User: The target is a glutaredoxin domain-containing protein, and the binder is an antibody Fv. What site does it face?

Target sequence: MTNVATVYSTTTCPYCTMMKNYLTEQNIEFEEVLLTTEEEKKKLVEETGQMGVPQTKLNGKWILGFNPEAVQEALKG

Starting Fv: VH: EVQLVQSGAEVKKPGSSVKVSCKASGGFDSDDIISWVRQAPGQGLEWMGGILPVFDKANYAQKFQGRVTITADESTSTAYMELSSLRSEDTAVYYCAREDIFEPYVSSWGQGTLVTVSS VL: NFMLTQPHSVSESPGKTVTISCTRSSGNIRNYFVYWYQQRPGSAPTTVIYRNDLRSSGVPDRFSGSIDSSSNSASLTISGLKTEDEADYYCQSDDFRVNELVFGGGTKLTVL

The two are predicted to dock like this:
């Protein structure tokens, strides 16, 4: 089964790069949503209730920052 | 270039409250976090909590939950930390610190505010 | 949650090299950035190293940061030690689970 993640990122985001690289290494397909406006950033914080960089949605779960343990937990379903 | 300027030293009695201000000379961006870190005499740095001023969203260290309130006023570019039910062990220098939510690291520190709690 | 452990103090002579360690109690240290702050007596802290090994503006080349996965630790190394380097040094990392800053206990560097 192919899992598809959505990675919310910004242009200069070192943890976003680490997350994307990790997902690739784990053979997890993902889409990237680049946050370019203040309104997009506000909307994400309002939706997730979380502060920080990046935010990744995988299997209905939100993962804050670069967190391999959380990615593996989300894969368990 | 962007500076954090804190309010002056305070002497307080046990059981009272203190409210320390932190003005950001360049204002607040949606990416800004203002954290509060204290340091008792001869002790290390202790994070108390932080706020995302543009979204008015604060979080607190477990140790201070219920005693600390962190707020921000975007129109004056000022963050506040209020600590209630003061005890002598709350005597410390209180720092505000500026972070970026998307590239986290402390980019600047306020000068510190000494709060002395004595009877 | 995790802790960062530093030695309480280190000392060394001018011109020599000192290394201050910062050991993470849980989670793989290479997955999280480590930051280093210098605090001279009577002053606010200043950031000297960010994202493991990048120097903040104005910080001399003799300050360097590193990560060692095998010991699960970060290190701040100061070569060519000067008397003005005498300060307290703190490591810090983020706890993304709860959006908290976690500081090490601090290391007092004495330059003899």
């Amino acid at each position: 089964m192919t899992n598809v993640a959505t990675v919310y990122s910004t242009t200069t985001c070192p943890y976003c790069t680490m997350m994307k690289n990790y997902l690739t290494e784990q053979n997890i397909e993902f889409e990237e949503v680049l946050l370019t406006t203040e309104e997009e950033k506000k909307k994400l914080v309002e939706e997730t209730g979380q502060m920080g960089v990046p935010q990744t949605k995988l299997n209905g779960k939100w993962i804050l920052g670069f967190n391999p343990e959380a990615v593996q937990e989300a894969l368990k379903g | 270039e962007v500076q954090l300027v804190q309010s002056g030293a305070e002497v307080k009695k046990p059981g009272s409250s203190v409210k320390v201000s932190c003005k950001a000379s360049g204002g607040f961006d949606s990416d800004d976090i203002i954290s509060w870190v204290r340091q008792a005499p001869g002790q290390g740095l202790e994070w108390m909590g932080g706020i995302l001023p543009v979204f008015d969203k604060a979080n607190y260290a477990q140790k201070f939950q219920g005693r600390v309130t962190i707020t921000a006023d975007e129109s004056t570019s000022t963050a506040y930390m209020e600590l209630s039910s003061l005890r002598s062990e709350d005597t410390a220098v209180y720092y505000c610190a500026r972070e970026d939510i998307f590239e986290p690291y402390v980019s600047s520190w306020g000068q510190g505010t000494l709060v002395t709690v004595s009877s | 949650n995790f802790m960062l452990t530093q030695p309480h103090s280190v000392s060394e002579s001018p011109g020599k090299t000192v290394t201050i360690s910062c050991t993470r109690s849980s989670g793989n240290i290479r997955n999280y950035f480590v930051y280093w702050y210098q605090q001279r007596p009577g002053s606010a802290p200043t950031t000297v190293i960010y994202r493991n090994d990048l120097r903040s503006s104005g910080v001399p080349d003799r300050f360097s940061g590193s990560i060692d996965s095998s010991s699960n630790s970060a290190s701040l190394t100061i070569s060519g030690l000067k008397t003005e380097d005498e300060a307290d040094y703190y490591c810090q990392s983020d706890d993304f689970r709860v959006n908290e800053l976690v500081f090490g206990g601090g290391t007092k560097l004495t330059v003899l």

Reply: The site spans target loops and helices, including the stretch from Thr10 to Met18, a helix bearing Glu38, Lys41, Lys42 and Val45, the loop around Met51, and the segment around Phe66. Numbering is sequential along each chain. All structures and outcomes here are computed, and none is confirmed by experiment. Each candidate is compared with the baseline, the best design so far.

User: What does light-chain Phe33Trp do in CDR-L1?

Reply: It is predicted to be deleterious. Phenylalanine lies against target Pro14, Tyr15 and Met18, with a backbone hydrogen bond to Tyr15. Tryptophan may be too large there, but it cannot be placed reliably, so its contacts are unknown.

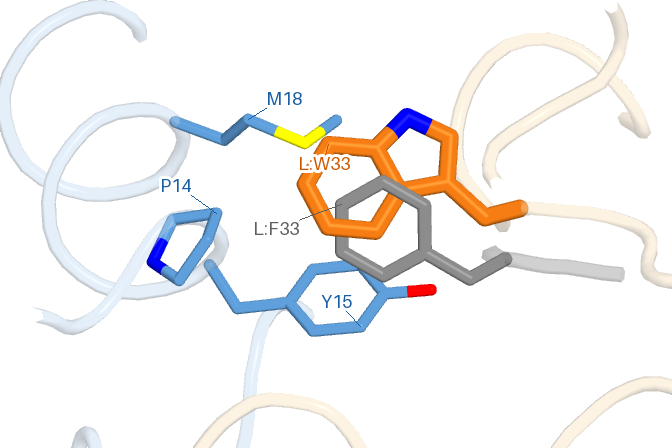
Light-chain Phe33Trp beside target Pro14, Tyr15 and Met18, with the old side chain gray, the new one orange and the target residues blue. These views use one predicted model apiece and draw its polar contacts as dashes; the text goes by what most predictions agree on, which may be fewer bonds.

User: And heavy-chain Phe102Tyr, in CDR-H3?

Reply: The prediction is neutral, so the baseline stays. The ring still meets target Thr10 and Val53, while contact with Lys41 disappears at no apparent cost.

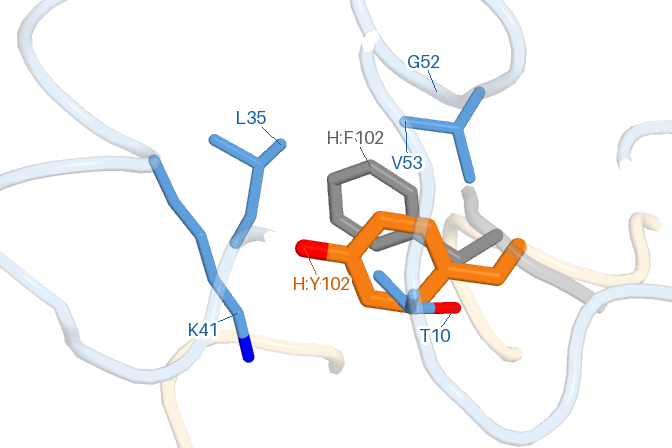
Heavy-chain Phe102Tyr with target Thr10, Lys41 and Val53.

User: What if heavy-chain Phe102Tyr comes with heavy-chain Phe55Ala, in CDR-H2?

Reply: That candidate comes out far ahead in the prediction, and both substitutions enter the baseline. Alanine keeps target Lys42 and Val45 but releases Lys41, and the tyrosine now lies against target Thr12 and Cys13. Heavy-chain Val54 reaches target Glu38, while heavy-chain Ile101 trades target Met51 for Thr10 and Lys41. Removing the bulky ring may let the loops resettle. Since tyrosine alone is neutral, the gain appears to need alanine, though the two may cooperate.

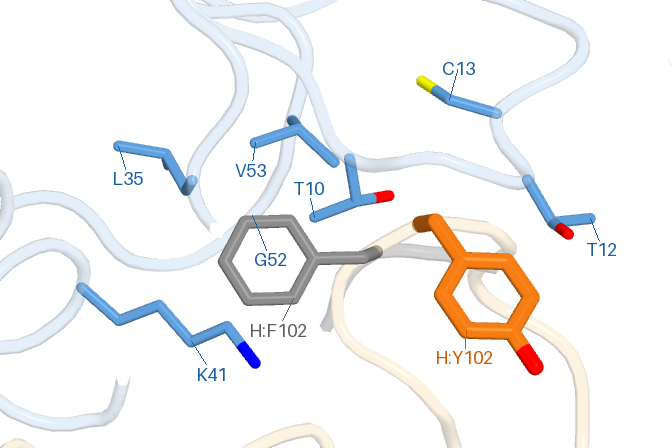
Heavy-chain Phe102Tyr with target Thr10, Thr12, Cys13, Lys41 and Val53.

User: How does light-chain Asp94Val fare in CDR-L3?

Reply: It is predicted to be beneficial and is carried forward. Aspartate both touches and hydrogen-bonds to target Tyr15, whereas valine only rests against it. A nonpolar neighbor probably suits that ring better, since one hydrogen bond may not repay the cost of shielding a charge from water.

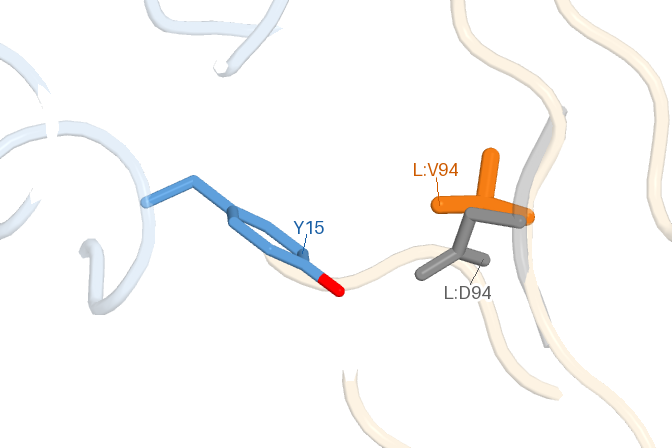
Light-chain Asp94Val beside target Tyr15.

User: What about light-chain Asn31Leu and Phe33Glu together in CDR-L1?

Reply: The pair ranks far worse. Leucine meets target Phe66 as asparagine does. Glutamate retains the contact and backbone hydrogen bond with target Tyr15 but loses Pro14 and Met18, and light-chain Arg51 also leaves target Pro14. A charge on this nonpolar patch is a plausible cause, although neither substitution is isolated.

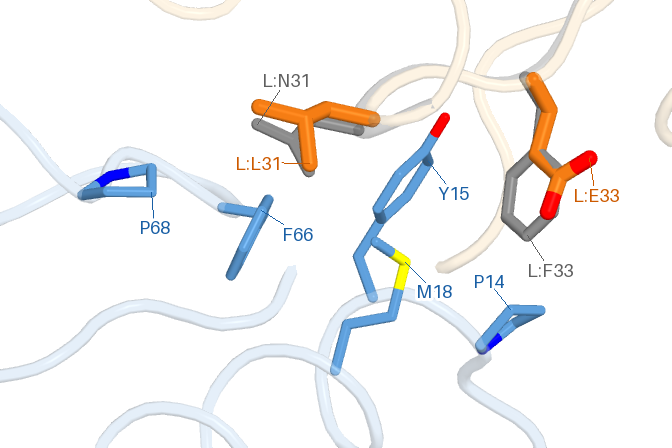
Light-chain Asn31Leu and Phe33Glu with target Pro14, Tyr15, Met18 and Phe66.

User: What happens with heavy-chain Ser30Trp, in CDR-H1?

Reply: It is predicted to impair binding. Serine touches target Glu38 and hydrogen-bonds to Lys41; tryptophan touches both without that bond. Heavy-chain Ala55 and Ile101 lose target Lys42 and Lys41 respectively, and heavy-chain Tyr102 exchanges target Cys13 for Thr10. A small polar residue seems to fit this charged helix better.

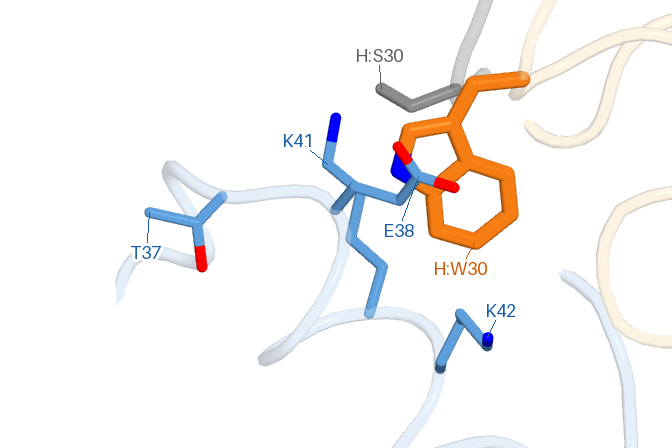
Heavy-chain Ser30Trp near target Glu38, Lys41 and Lys42.

User: And light-chain Arg30Ala in CDR-L1, with light-chain Phe96Leu in CDR-L3?

Reply: This candidate falls far behind in the prediction. Arginine only grazes target Met18, and alanine has no consistent partner. Phenylalanine spans target Tyr15, Leu64, Gly65 and Phe66, whereas leucine reaches just Tyr15 and Gly65. Heavy-chain Ile101 also loses target Lys41. The missing ring may matter most, but the arginine could contribute too.

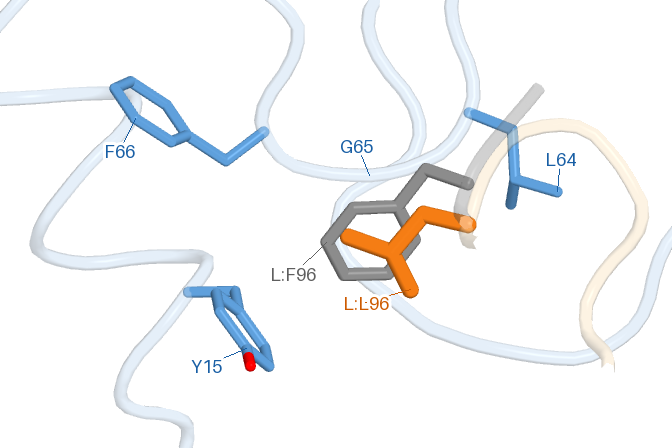
Light-chain Phe96Leu with target Tyr15, Leu64, Gly65 and Phe66.

User: How does heavy-chain Glu103Tyr, in CDR-H3, compare?

Reply: It is predicted to be strongly deleterious. Tyrosine rests on target Pro14, which glutamate scarcely reaches. Heavy-chain Tyr102 gains target Thr10, while heavy-chain Ser30 loses its hydrogen bond to target Lys41. These modest shifts do not explain so large a drop.

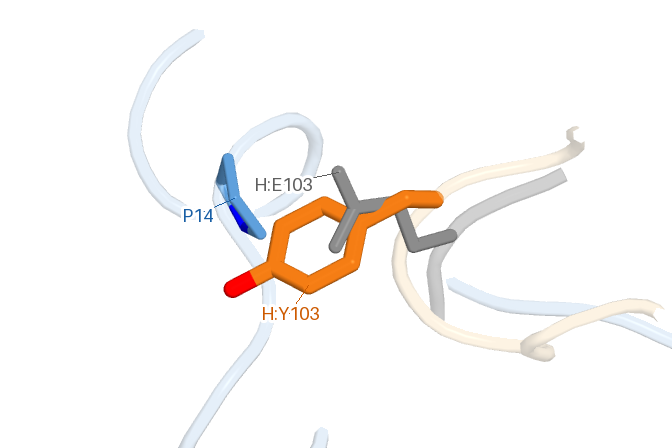
Heavy-chain Glu103Tyr beside target Pro14.

User: What does light-chain Arg97Tyr do in CDR-L3?

Reply: It ranks about level with the baseline, and arginine stays. Tyrosine lies against target Asn67, which arginine merely brushes. Fuller contact with this polar residue apparently adds little.

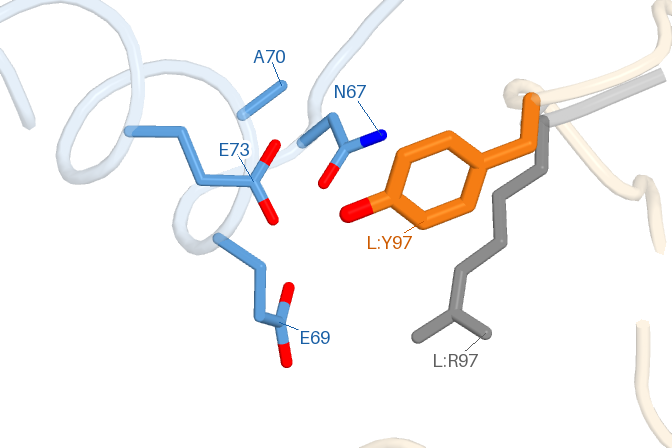
Light-chain Arg97Tyr near target Asn67 and Glu69.

User: And heavy-chain Ala55Gln, in CDR-H2?

Reply: It comes out behind in the prediction. Glutamine keeps target Lys42 but loses Val45. Heavy-chain Ser30 loses its hydrogen bond to target Lys41, and heavy-chain Asp31 nears the like charge of target Glu38. Heavy-chain Ile101 gains target Gly52 but gives up Lys41 and a backbone hydrogen bond with Val53. As with phenylalanine, a side chain larger than alanine may unsettle the neighboring loops.

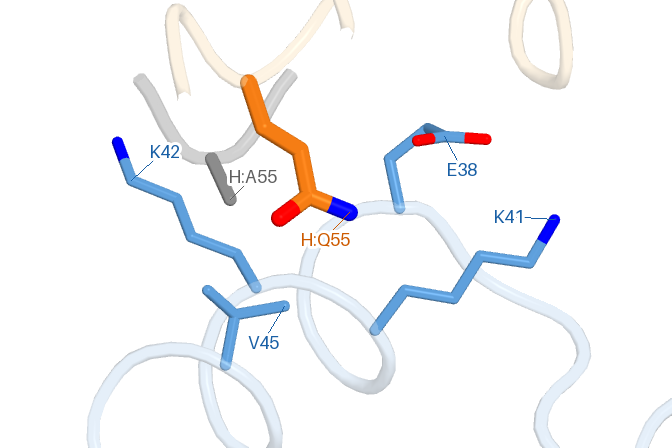
Heavy-chain Ala55Gln with target Glu38, Lys41, Lys42 and Val45.

User: What about heavy-chain Asp31Asn, in CDR-H1?

Reply: It is predicted to be neutral and is not kept. The salt bridge with target Lys41 becomes a hydrogen bond, which suggests that an uncharged polar partner is enough here.

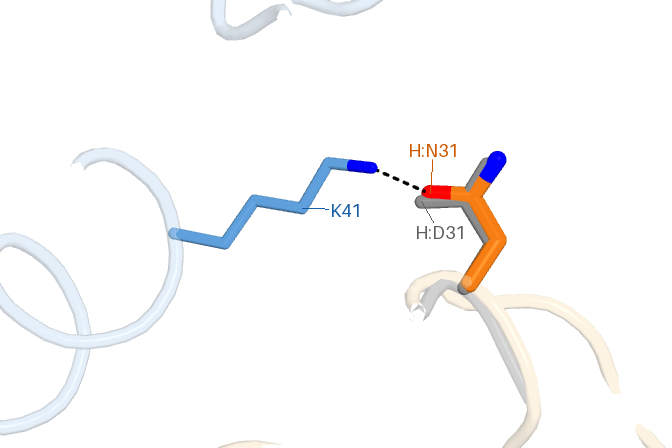
Heavy-chain Asp31Asn beside target Lys41.

User: How do heavy-chain Ser30Gly in CDR-H1 and Ile101Val in CDR-H3 fare together?

Reply: They rank worse. Glycine loses the hydrogen bond to target Lys41 and hardly meets Glu38. Valine sits against target Met51, without isoleucine's Lys41 contact or backbone bond to Val53. Heavy-chain Tyr102 moves from target Thr12 and Cys13 to Thr10, Val53 and a hydrogen bond with Lys41, while heavy-chain Val54 leaves target Glu38. Trimming both side chains may loosen the fit along the helix, but their effects cannot be separated.

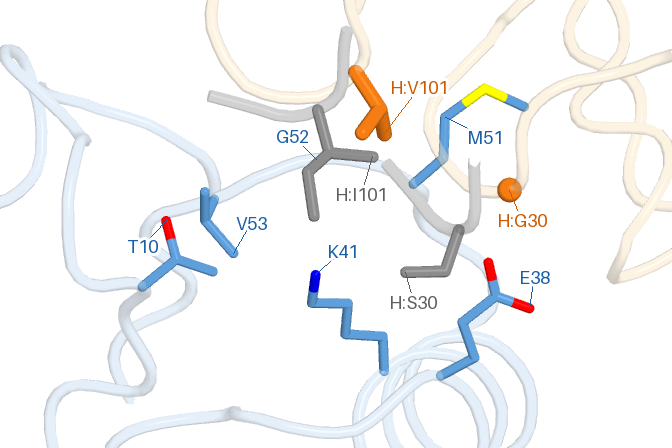
Heavy-chain Ser30Gly and Ile101Val with target Glu38, Lys41, Met51 and Val53.

User: What happens with heavy-chain Leu52Phe, in CDR-H2?

Reply: It is predicted to improve binding and joins the baseline. Leucine contacts only target Met51, while phenylalanine also reaches Lys41 and Val45. The broader ring seems to bridge loop and helix, where methionine, valine and the hydrocarbon stem of lysine can offer a nonpolar surface.

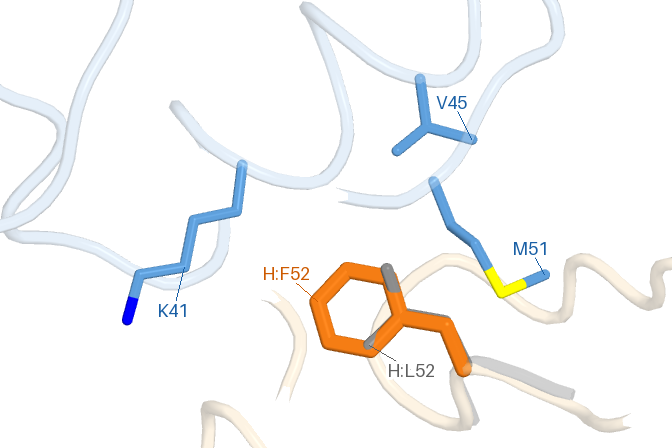
Heavy-chain Leu52Phe with target Lys41, Val45 and Met51.

User: And heavy-chain Ile33Met in CDR-H1, with light-chain Asn31Tyr in CDR-L1?

Reply: The prediction puts this candidate far behind. Each position keeps its target partner, Met51 and Phe66 respectively. However, target Lys41 loses its hydrogen bond with heavy-chain Ser30 and its contacts with heavy-chain Phe52 and Ile101, bonding instead to heavy-chain Tyr102. That rearrangement may account for the drop, though which substitution causes it is unclear.

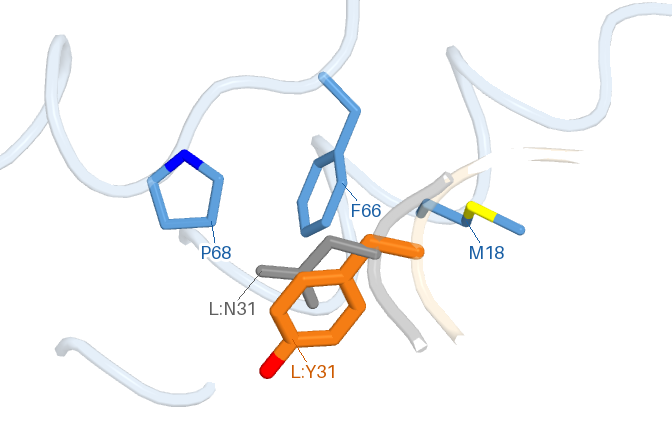
Light-chain Asn31Tyr near target Met18, Phe66 and Pro68.

User: What about heavy-chain Ala55Trp in CDR-H2, with light-chain Asn99Tyr in CDR-L3?

Reply: Together they rank far worse. Tryptophan keeps target Lys42 but trades Val45 for Glu38. Tyrosine keeps target Leu64 and adds Gly52, but replaces asparagine's hydrogen bonds to Gln50 and the Met51 backbone with one to the Val53 backbone. Heavy-chain Ile33 and Phe52 lose target Met51 and Lys41 respectively. Either large ring could be crowding the interface.

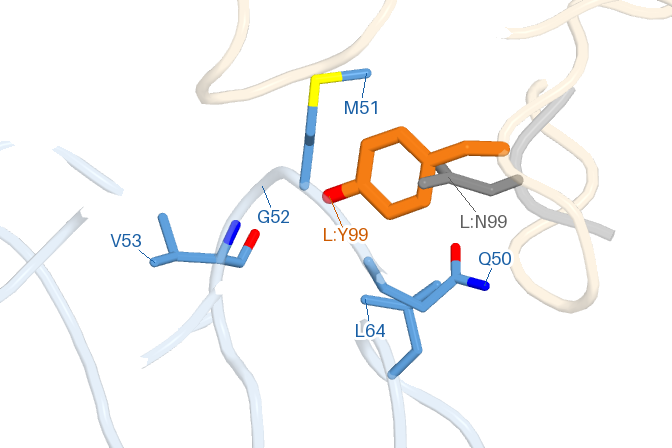
Light-chain Asn99Tyr with target Gln50, Met51, Gly52, Val53 and Leu64.

User: Which design ranks best overall?

Reply: The one carrying heavy-chain Leu52Phe, Phe55Ala and Phe102Tyr with light-chain Asp94Val. It ranks far better than the start, and its interface is predicted with confidence.

Final Fv: VH: EVQLVQSGAEVKKPGSSVKVSCKASGGFDSDDIISWVRQAPGQGLEWMGGIFPVADKANYAQKFQGRVTITADESTSTAYMELSSLRSEDTAVYYCAREDIYEPYVSSWGQGTLVTVSS VL: NFMLTQPHSVSESPGKTVTISCTRSSGNIRNYFVYWYQQRPGSAPTTVIYRNDLRSSGVPDRFSGSIDSSSNSASLTISGLKTEDEADYYCQSVDFRVNELVFGGGTKLTVL

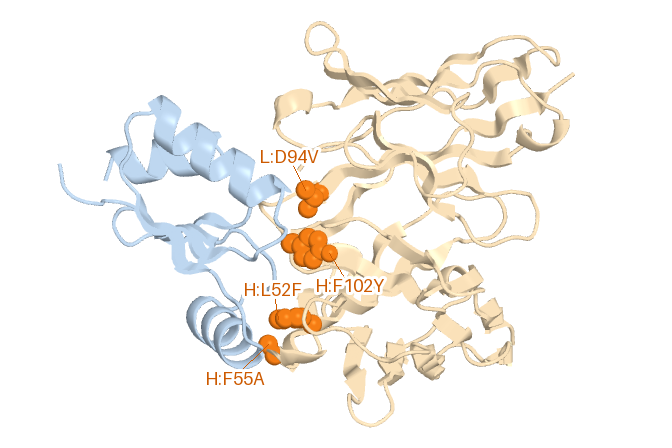
The whole final complex, with the target pale blue, the binder pale orange and the side chains that differ from the start as orange spheres.

User: What does this target want from a binder?

Reply: Along the target's Lys41 helix and Met51 loop, the predictions favor an aromatic ring at heavy-chain 52 and a small residue at heavy-chain 55. Target Lys41 takes compact polar partners: serine at heavy-chain 30, and aspartate or asparagine at heavy-chain 31. Heavy-chain Ile101 also meets that lysine and pairs its backbone with target Val53, while heavy-chain Tyr102 covers target Thr12 and Cys13.

Around target Tyr15, they favor nonpolar side chains: light-chain Phe33, Val94 and Phe96. Light-chain Asn99 supplies hydrogen bonds to the target's Met51 loop. The support for light-chain Phe96 and Asn99 and heavy-chain Ile101 is less certain, because they change only in paired substitutions.

The predictions disfavor tryptophan at light-chain 33 or heavy-chain 30, tyrosine in place of heavy-chain Glu103, and probably bulk at heavy-chain 55 or acidic side chains against target Tyr15. Extra size is favored where it reaches nonpolar surface and leaves the neighboring contacts intact.